Engineer: How does a binder grip a site that combines hydrophobic strands, charged side chains and a glycine-rich loop offering mostly backbone? The target is a nuclear transport factor 2 family protein from Mycobacteriaceae, paired with an 89-residue minibinder.

Target: MSTQKDVVRRYTDGFRTGDLAAIVSCLAPDVVWALHGEKTLVGRDAFAAEADTGGGPAPDLHLDRLIEEGDTVAVVGHGSVALVDGPVDFVYSEVFTFTDGLVSRLDTFHVWRSVSRSSRPTCRVGRRTTR

Starting binder: MEVREYYFPLTRGGYWYALGMAVRRSGNPELAEIFDQVRDAVLSREGEERLEYLERLIERVLDLPMSRRERRIARFLLRIVRRARRRRR

A model of the two together, with the target as the first chain:
């Protein structure tokens, strides 16, 4: 059994339970978190601050595939988080790079599947419907 | 379209951004202002008096006429405020 894949599972469980200590236990002290399209964070403290929503409900997360090569584990996953109009679904991929058994770099890529369950895209340019 | 801001919803930044977009889609500026105050109070960790004020404010707002969606938003924000108050005790 892969020890690095088990670290990824423990890390993911930390988000499910809101257990920041469990999440941080997976990280190298100088970890780099690249949230592609948004920002890059360095260090456990910055990581933990960004990982804590401060009041959001627990997400529903699923690890669909874990692919390991050398010191790297790539994840394809999906999940949902509760918002005012119900769950908002997303898919994501993350690439965990390990140094000495700890995550030293995390590259996160995500795509929203839906922002609102009441909305459906049309084939029109600039999907914007007004009444 | 509100969905083209690509923030990860599991993070502090991404979650509050997505929630804010959902609130603003209601078209109710008073709820949007309440959302901003709730976000600031929760994330500042200095907001116990503000959280207590916001809880009471939202409870009063829920006594007013509003659409079903507006009421759902107000109740959602009230749950967030109450959860935040419990976490600080």
């Amino acid at each position: 059994m892969s020890t690095q894949k088990d670290v990824v599972r423990r890390y993911t469980d930390g988000f499910r339970t809101g257990d920041l200590a469990a999440i941080v236990s997976c990280l190298a002290p100088d970890v780099v978190w690249a949230l592609h399209g948004e920002k890059t964070l360095v260090g456990r403290d910055a990581f933990a601050a960004e990982a804590d929503t401060g009041g959001g409900p627990a997400p529903d997360l699923h690890l669909d595939r874990l692919i390991e090569e050398g010191d790297t584990v790539a994840v394809v996953g999906h999940g949902s988080v509760a918002l005012v109009d119900g769950p908002v679904d997303f898919v994501y991929s993350e690439v965990f790079t390990f140094t000495d058994g700890l995550v030293s770099r995390l590259d996160t890529f995500h795509v929203w599947r839906s922002v609102s369950r009441s909305s459906r895209p049309t084939c029109r340019v600039g999907r914007r419907t007004t009444r | 379209m509100e969905v083209r801001e690509y923030y990860f919803p599991l993070t502090r930044g991404g979650y509050w951004y997505a929630l804010g977009m959902a609130v603003r889609r209601s078209g109710n500026p008073e709820l949007a202002e309440i959302f901003d105050q709730v976000r600031d109070a929760v994330l500042s960790r200095e907001g116990e008096e503000r959280l207590e004020y916001l809880e009471r404010l939202i409870e009063r707002v829920l006594d007013l006429p509003m659409s079903r969606r507006e009421r759902r938003i107000a109740r959602f924000l009230l749950r967030i405020v109450r959860r935040a108050r419990r976490r600080r005790r």

Analyst: A binder loop, Tyr6 to Thr11, lies against the target's strands. The binder's first helix meets target Glu50 and the glycine-rich loop, while its fourth helix reaches from that loop to target Val84 and Asp85. All structures and binding effects here are computed, not measured, and may be mistaken.

Engineer: For binding to the target, is the first step, R12H/A18S, an upgrade or a downgrade?

Analyst: A predicted downgrade. Binder His12 stays against target Glu50 but lacks arginine's hydrogen bonds to the backbone of target Ala49 and Asp52. Binder Ser18 keeps alanine's contact with target Leu83 but loses Trp112. Either change could be responsible, and neither is kept.

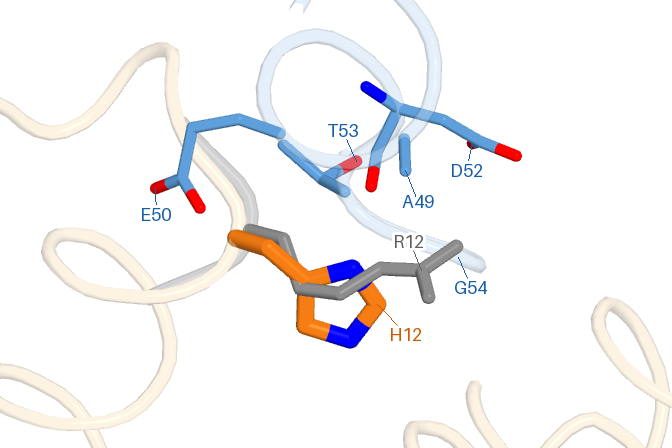
R12H, with the old side chain gray, the new one orange, and target residues including Ala49, Glu50 and Asp52 blue. Only one of the repeated predictions is pictured each time, with dashes for its possible hydrogen bonds; only those that persist from model to model count as bonds in the text.

Engineer: After W16T, how well does this binder bind?

Analyst: Less well, the prediction suggests. Trp16, in the binder's first helix, hydrogen-bonds to the backbone of target Thr53. Threonine makes no lasting target contact, presumably because it is too short.

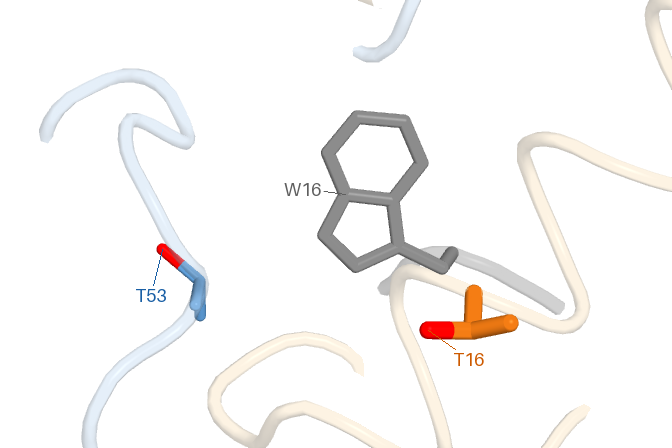
W16T beside target Thr53.

Engineer: Would you expect R12E to help the binder engage the target?

Analyst: No, it is predicted to hinder engagement severely. No reliable bound arrangement emerges, so there are no new contacts to interpret. Glutamate would plausibly be repelled by target Glu50 and Asp52, and it cannot donate arginine's hydrogen bonds.

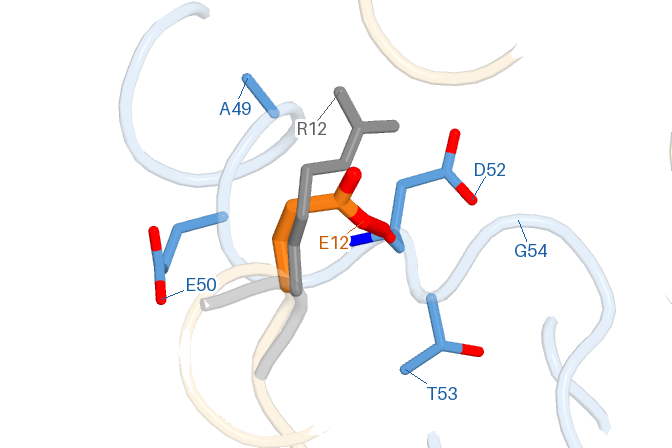
R12E with target Ala49, Glu50 and Asp52.

Engineer: Is the Y15F variant going to bind the target worse?

Analyst: No, it is predicted to bind better, and becomes the best design so far. In the binder's first helix, the ring still rests against target Thr53, Gly56, Pro57 and Leu83, though it loses Val81 and a hydrogen bond to the Ala82 backbone. Binder Phe76 gains contact with target Pro57, and binder Ile80 and Arg83 with target Gly55. Removing the hydroxyl may let the fourth helix settle closer.

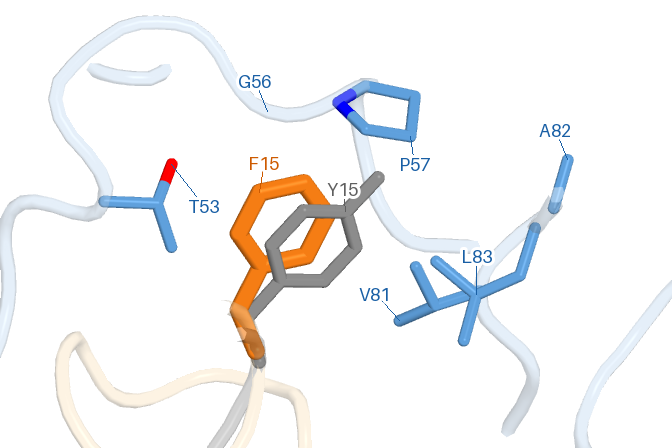
Y15F among target Thr53, Pro57, Ala82 and Leu83.

Engineer: Is adding E5R/I73V better, worse or the same for binding, compared with the best design so far?

Analyst: About the same in the prediction, so neither is kept. Binder loop position 5 has no steady partner with either charge. At position 73, in the fourth helix, valine touches target Val84 as isoleucine does.

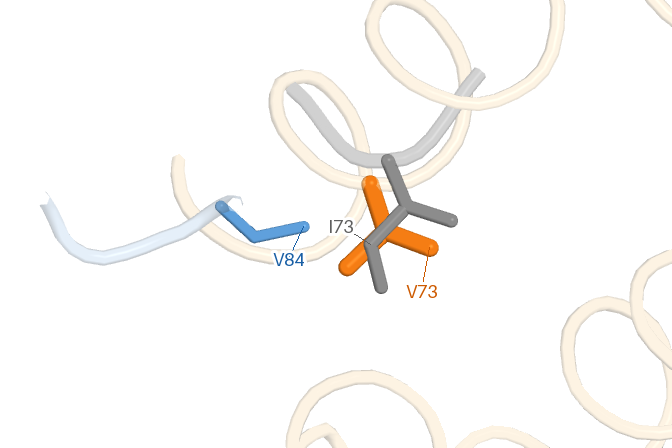
I73V beside target Val84.

Engineer: Is R25M/R83K an upgrade or a downgrade?

Analyst: Neither; it is a predicted sideways move and is set aside. Met25, in the binder's first helix, gives up a salt bridge to target Asp85. Lys83, in its fourth, still touches target Gly55 but shifts the hydrogen bond from that residue's backbone to Gly56. The effects may be small or may cancel.

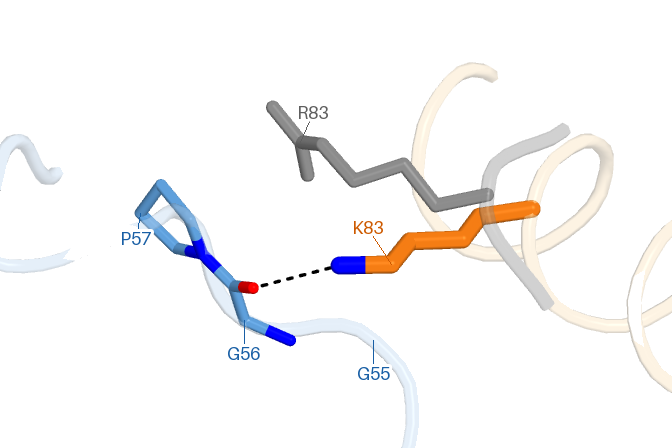
R83K beside target Gly55, Gly56 and Pro57.

Engineer: How well does the binder bind after V3H?

Analyst: About as well as before, by prediction. Neither residue at this binder loop position holds a target contact. Binder Arg12 gains hydrogen bonds to the backbone of target Ala49 and Asp52 without evident benefit, and valine stays.

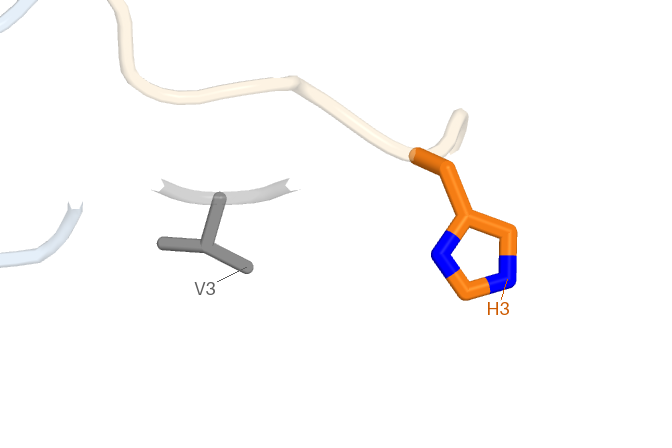
V3H, with the old binder laid onto the new pose and no target residue near enough to draw.

Engineer: Should R83F help the binder engage?

Analyst: No, predicted engagement seems unaffected, so arginine stays. Phenylalanine gives up the hydrogen bond to target Gly55 but lies against both Gly54 and Gly55. A flat ring on exposed backbone may make up for that loss.

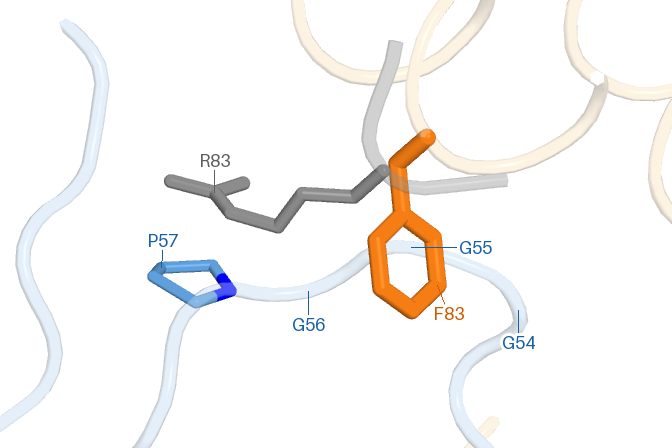
R83F along target Gly54 to Pro57.

Engineer: Is Y6K going to bind worse?

Analyst: No, it is expected to bind about equally, and is not kept. In this design, binder Tyr6 only grazes target Glu38, and lysine merely brushes Glu38 and His110, so little seems to be at stake.

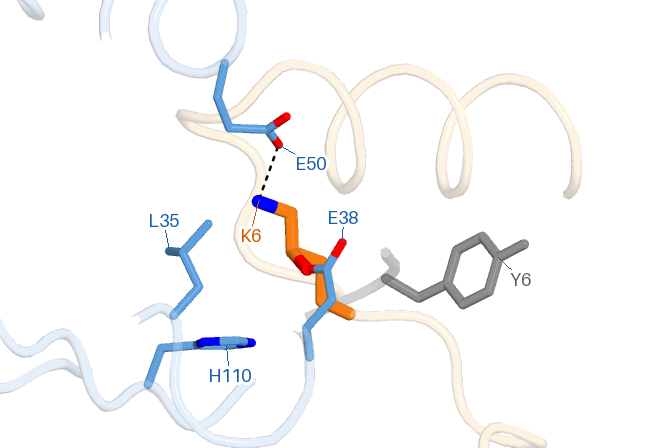
Y6K with target Leu35, Glu38, Glu50 and His110.

Engineer: Is R12H/V42L better, worse or the same as the best design so far?

Analyst: Far worse for predicted binding. Binder His12 loses arginine's salt bridge to target Glu50, though it hydrogen-bonds to the Asp52 backbone. In the binder's second helix, Val42 sits against target Gly54, whereas leucine hardly meets it. Binder Arg83 also loses its hydrogen bond to target Gly55. The cost cannot be assigned to either change alone.

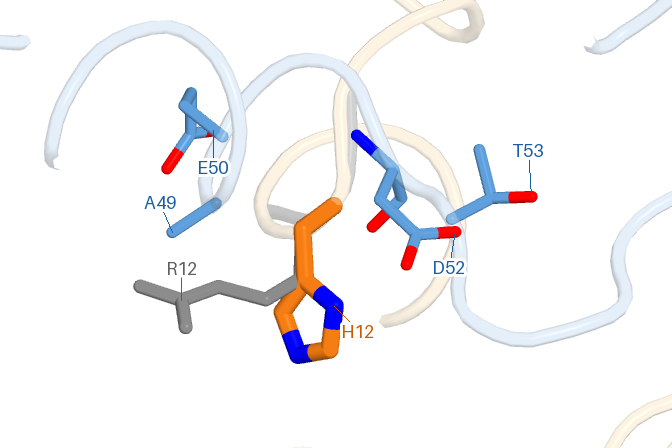
R12H with target Ala49, Glu50, Asp52 and Thr53.

Engineer: Is L19M/R83M an upgrade or a downgrade?

Analyst: A downgrade, as modelled. In the binder's first helix, Met19 trades leucine's faint touch on target Val84 for contact with Leu83. Binder Met83 stays against target Gly55 without the hydrogen bond, and binder Ile80 loses that glycine. A looser hold on the loop may matter, but the changes are not separated.

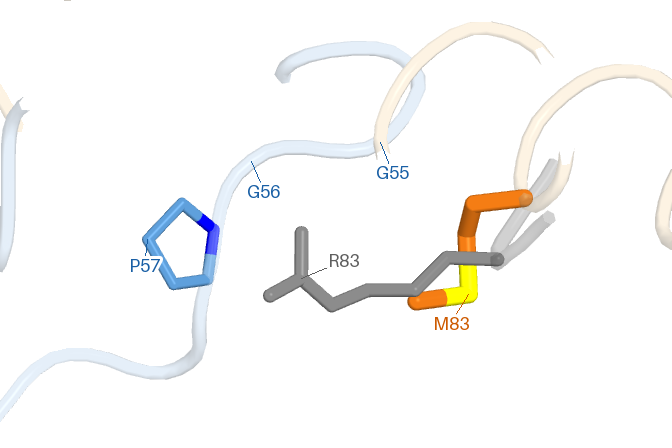
R83M beside target Gly55, Gly56 and Pro57.

Engineer: After L10Y, how well does the binder bind?

Analyst: Better than before, by prediction, so it joins Y15F in the best design so far. Binder Leu10 reaches from its loop to target Phe15, Pro59, Leu61 and Phe90. Tyrosine loses Leu61 here, keeps the others, and adds target Val81 and His110, hydrogen-bonding to the histidine. The pocket seems to suit a larger ring with a polar tip.

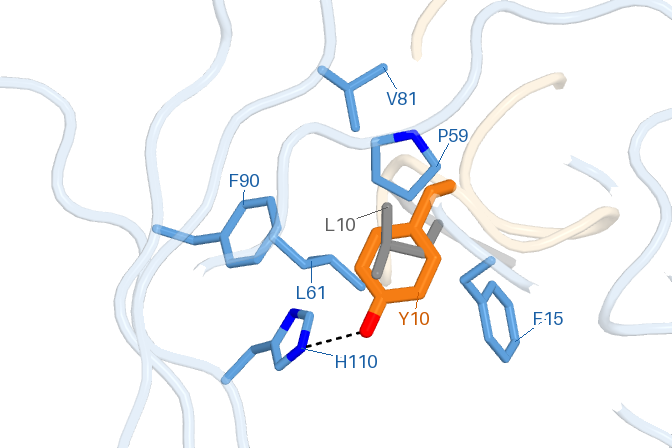
L10Y among target Phe15, Pro59, Leu61, Val81, Phe90 and His110.

Engineer: Would you expect V42I to help on top of that?

Analyst: No, computed binding is essentially unchanged, and valine stays. Isoleucine meets target Gly54 as valine does. Binder Arg87 loses its hydrogen bond to that glycine at no apparent cost.

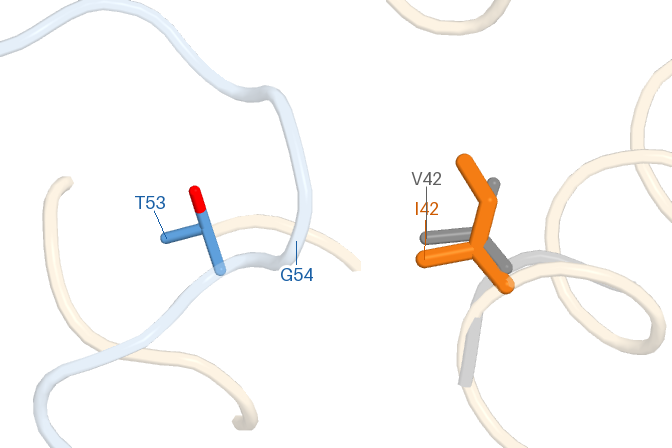
V42I beside target Thr53 and Gly54.

Engineer: Is R12Y going to bind worse?

Analyst: Yes, it is predicted to. Binder Tyr12 keeps the contact and backbone hydrogen bond with target Glu50 and even adds Thr53, so the contacts do not explain the result. Losing a positive charge near target acids is one possibility.

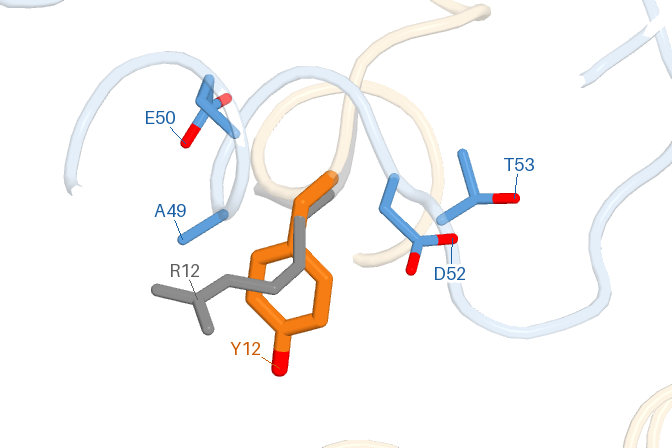
R12Y with target Glu50, Asp52 and Thr53.

Engineer: Is G13D/A18I better, worse or the same for binding?

Analyst: Better in the prediction, and both changes enter the best design so far. In the binder's first helix, Asp13 keeps glycine's backbone hydrogen bond to target Glu50 and adds a salt bridge to Lys39, despite the nearby negative charges of target Glu38 and Glu50. Binder Ala18 only skims target Leu83, whereas isoleucine nestles against Leu83 and Trp112. Binder Tyr6 also gains hydrogen bonds to target Gly37 and Trp112. Either change, or both, could supply the benefit.

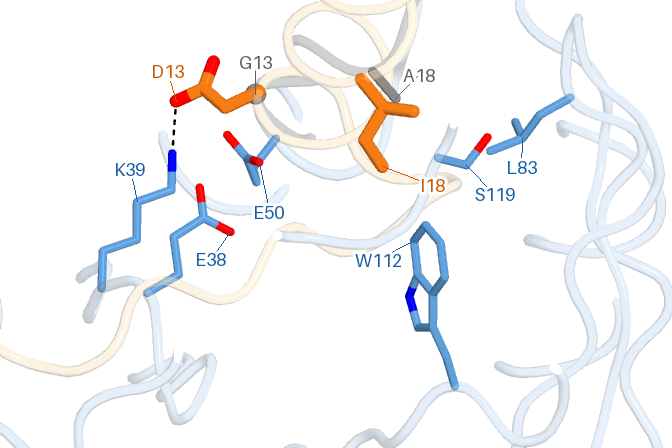
G13D/A18I with target Glu38, Lys39, Glu50, Leu83 and Trp112.

Engineer: Is D13Q/I80Y an upgrade or a downgrade?

Analyst: A large predicted downgrade. Binder Gln13 replaces the salt bridge to target Lys39 with a hydrogen bond. In the fourth helix, binder Tyr80 spreads beyond isoleucine's contact with target Gly55 onto Gly56 and Pro57. Meanwhile binder Phe76 loses target Pro57, and binder Arg87 its hydrogen bond to target Gly54. The lost charge pair, crowding at the loop, or both may be responsible.

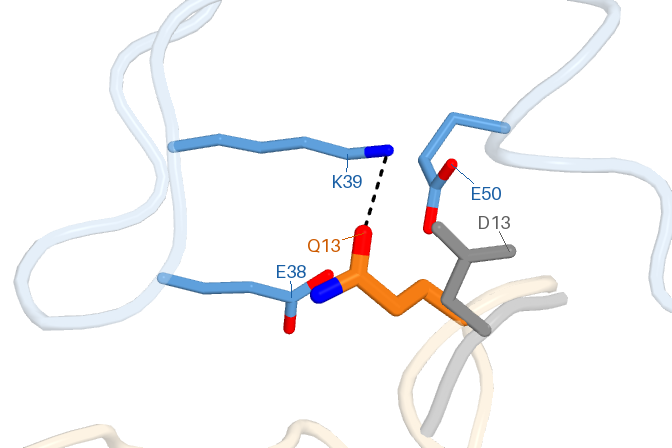
D13Q with target Glu38, Lys39 and Glu50.

Engineer: How well does the binder bind after F15E?

Analyst: Far less well, according to the prediction. Binder Glu15 still touches target Thr53 and Leu83 but loses the ring's contacts with Gly56 and Pro57. Binder Arg83 and Arg87 also lose their hydrogen bonds to that loop. A charge in this largely nonpolar spot is probably costly, so phenylalanine stays.

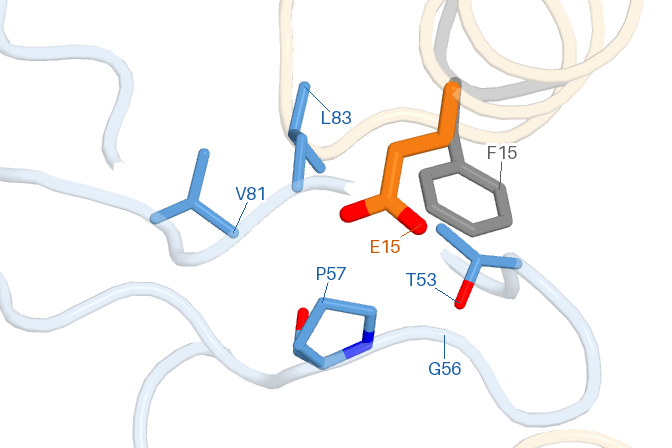
F15E among target Thr53, Gly56, Pro57 and Leu83.

Engineer: Which design comes out best overall?

Analyst: The one carrying L10Y/G13D/Y15F/A18I. It is predicted to bind far better than the starting binder, with a confidently modelled interface.

Final binder: MEVREYYFPYTRDGFWYILGMAVRRSGNPELAEIFDQVRDAVLSREGEERLEYLERLIERVLDLPMSRRERRIARFLLRIVRRARRRRR

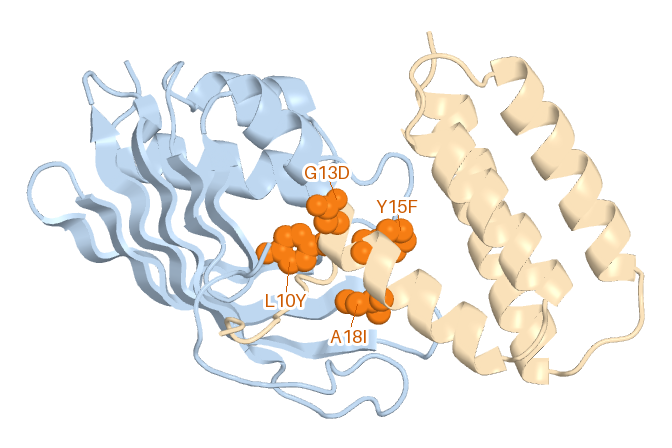
The whole final complex, with the target pale blue, the binder pale orange and the L10Y/G13D/Y15F/A18I side chains as orange spheres.

Engineer: What does this target want from a binder?

Analyst: The predictions favor aromatic anchors matched to their surroundings. Binder position 10 suits tyrosine, which fills a hydrophobic pocket by target Phe90 and His110, although its hydrogen bond is absent from the final model. Binder position 15 suits phenylalanine against target Pro57 and Leu83, ahead of tyrosine and far ahead of glutamate. Binder Asp13 and Ile18 are favored as a pair, putting an acid by target Lys39 and a branched hydrophobic group by Leu83 and Trp112.

They also favor keeping binder Arg12 beside target Glu50 and binder Trp16 within reach of the target Thr53 backbone. Binder Phe8, Pro9 and Thr11 line the strands, while binder Arg69, Arg72 and Arg87 pair with target aspartates, though no step tests these. Binder position 42 accepts valine or isoleucine, position 83 tolerates phenylalanine, and the changes at 3 and 5 offer no evident gain.

The predictions argue against glutamate at binder position 12 or 15, tyrosine at 12 and threonine at 16. His12, Leu42 and Tyr80 in the binder also warrant caution, though each appears only alongside another change.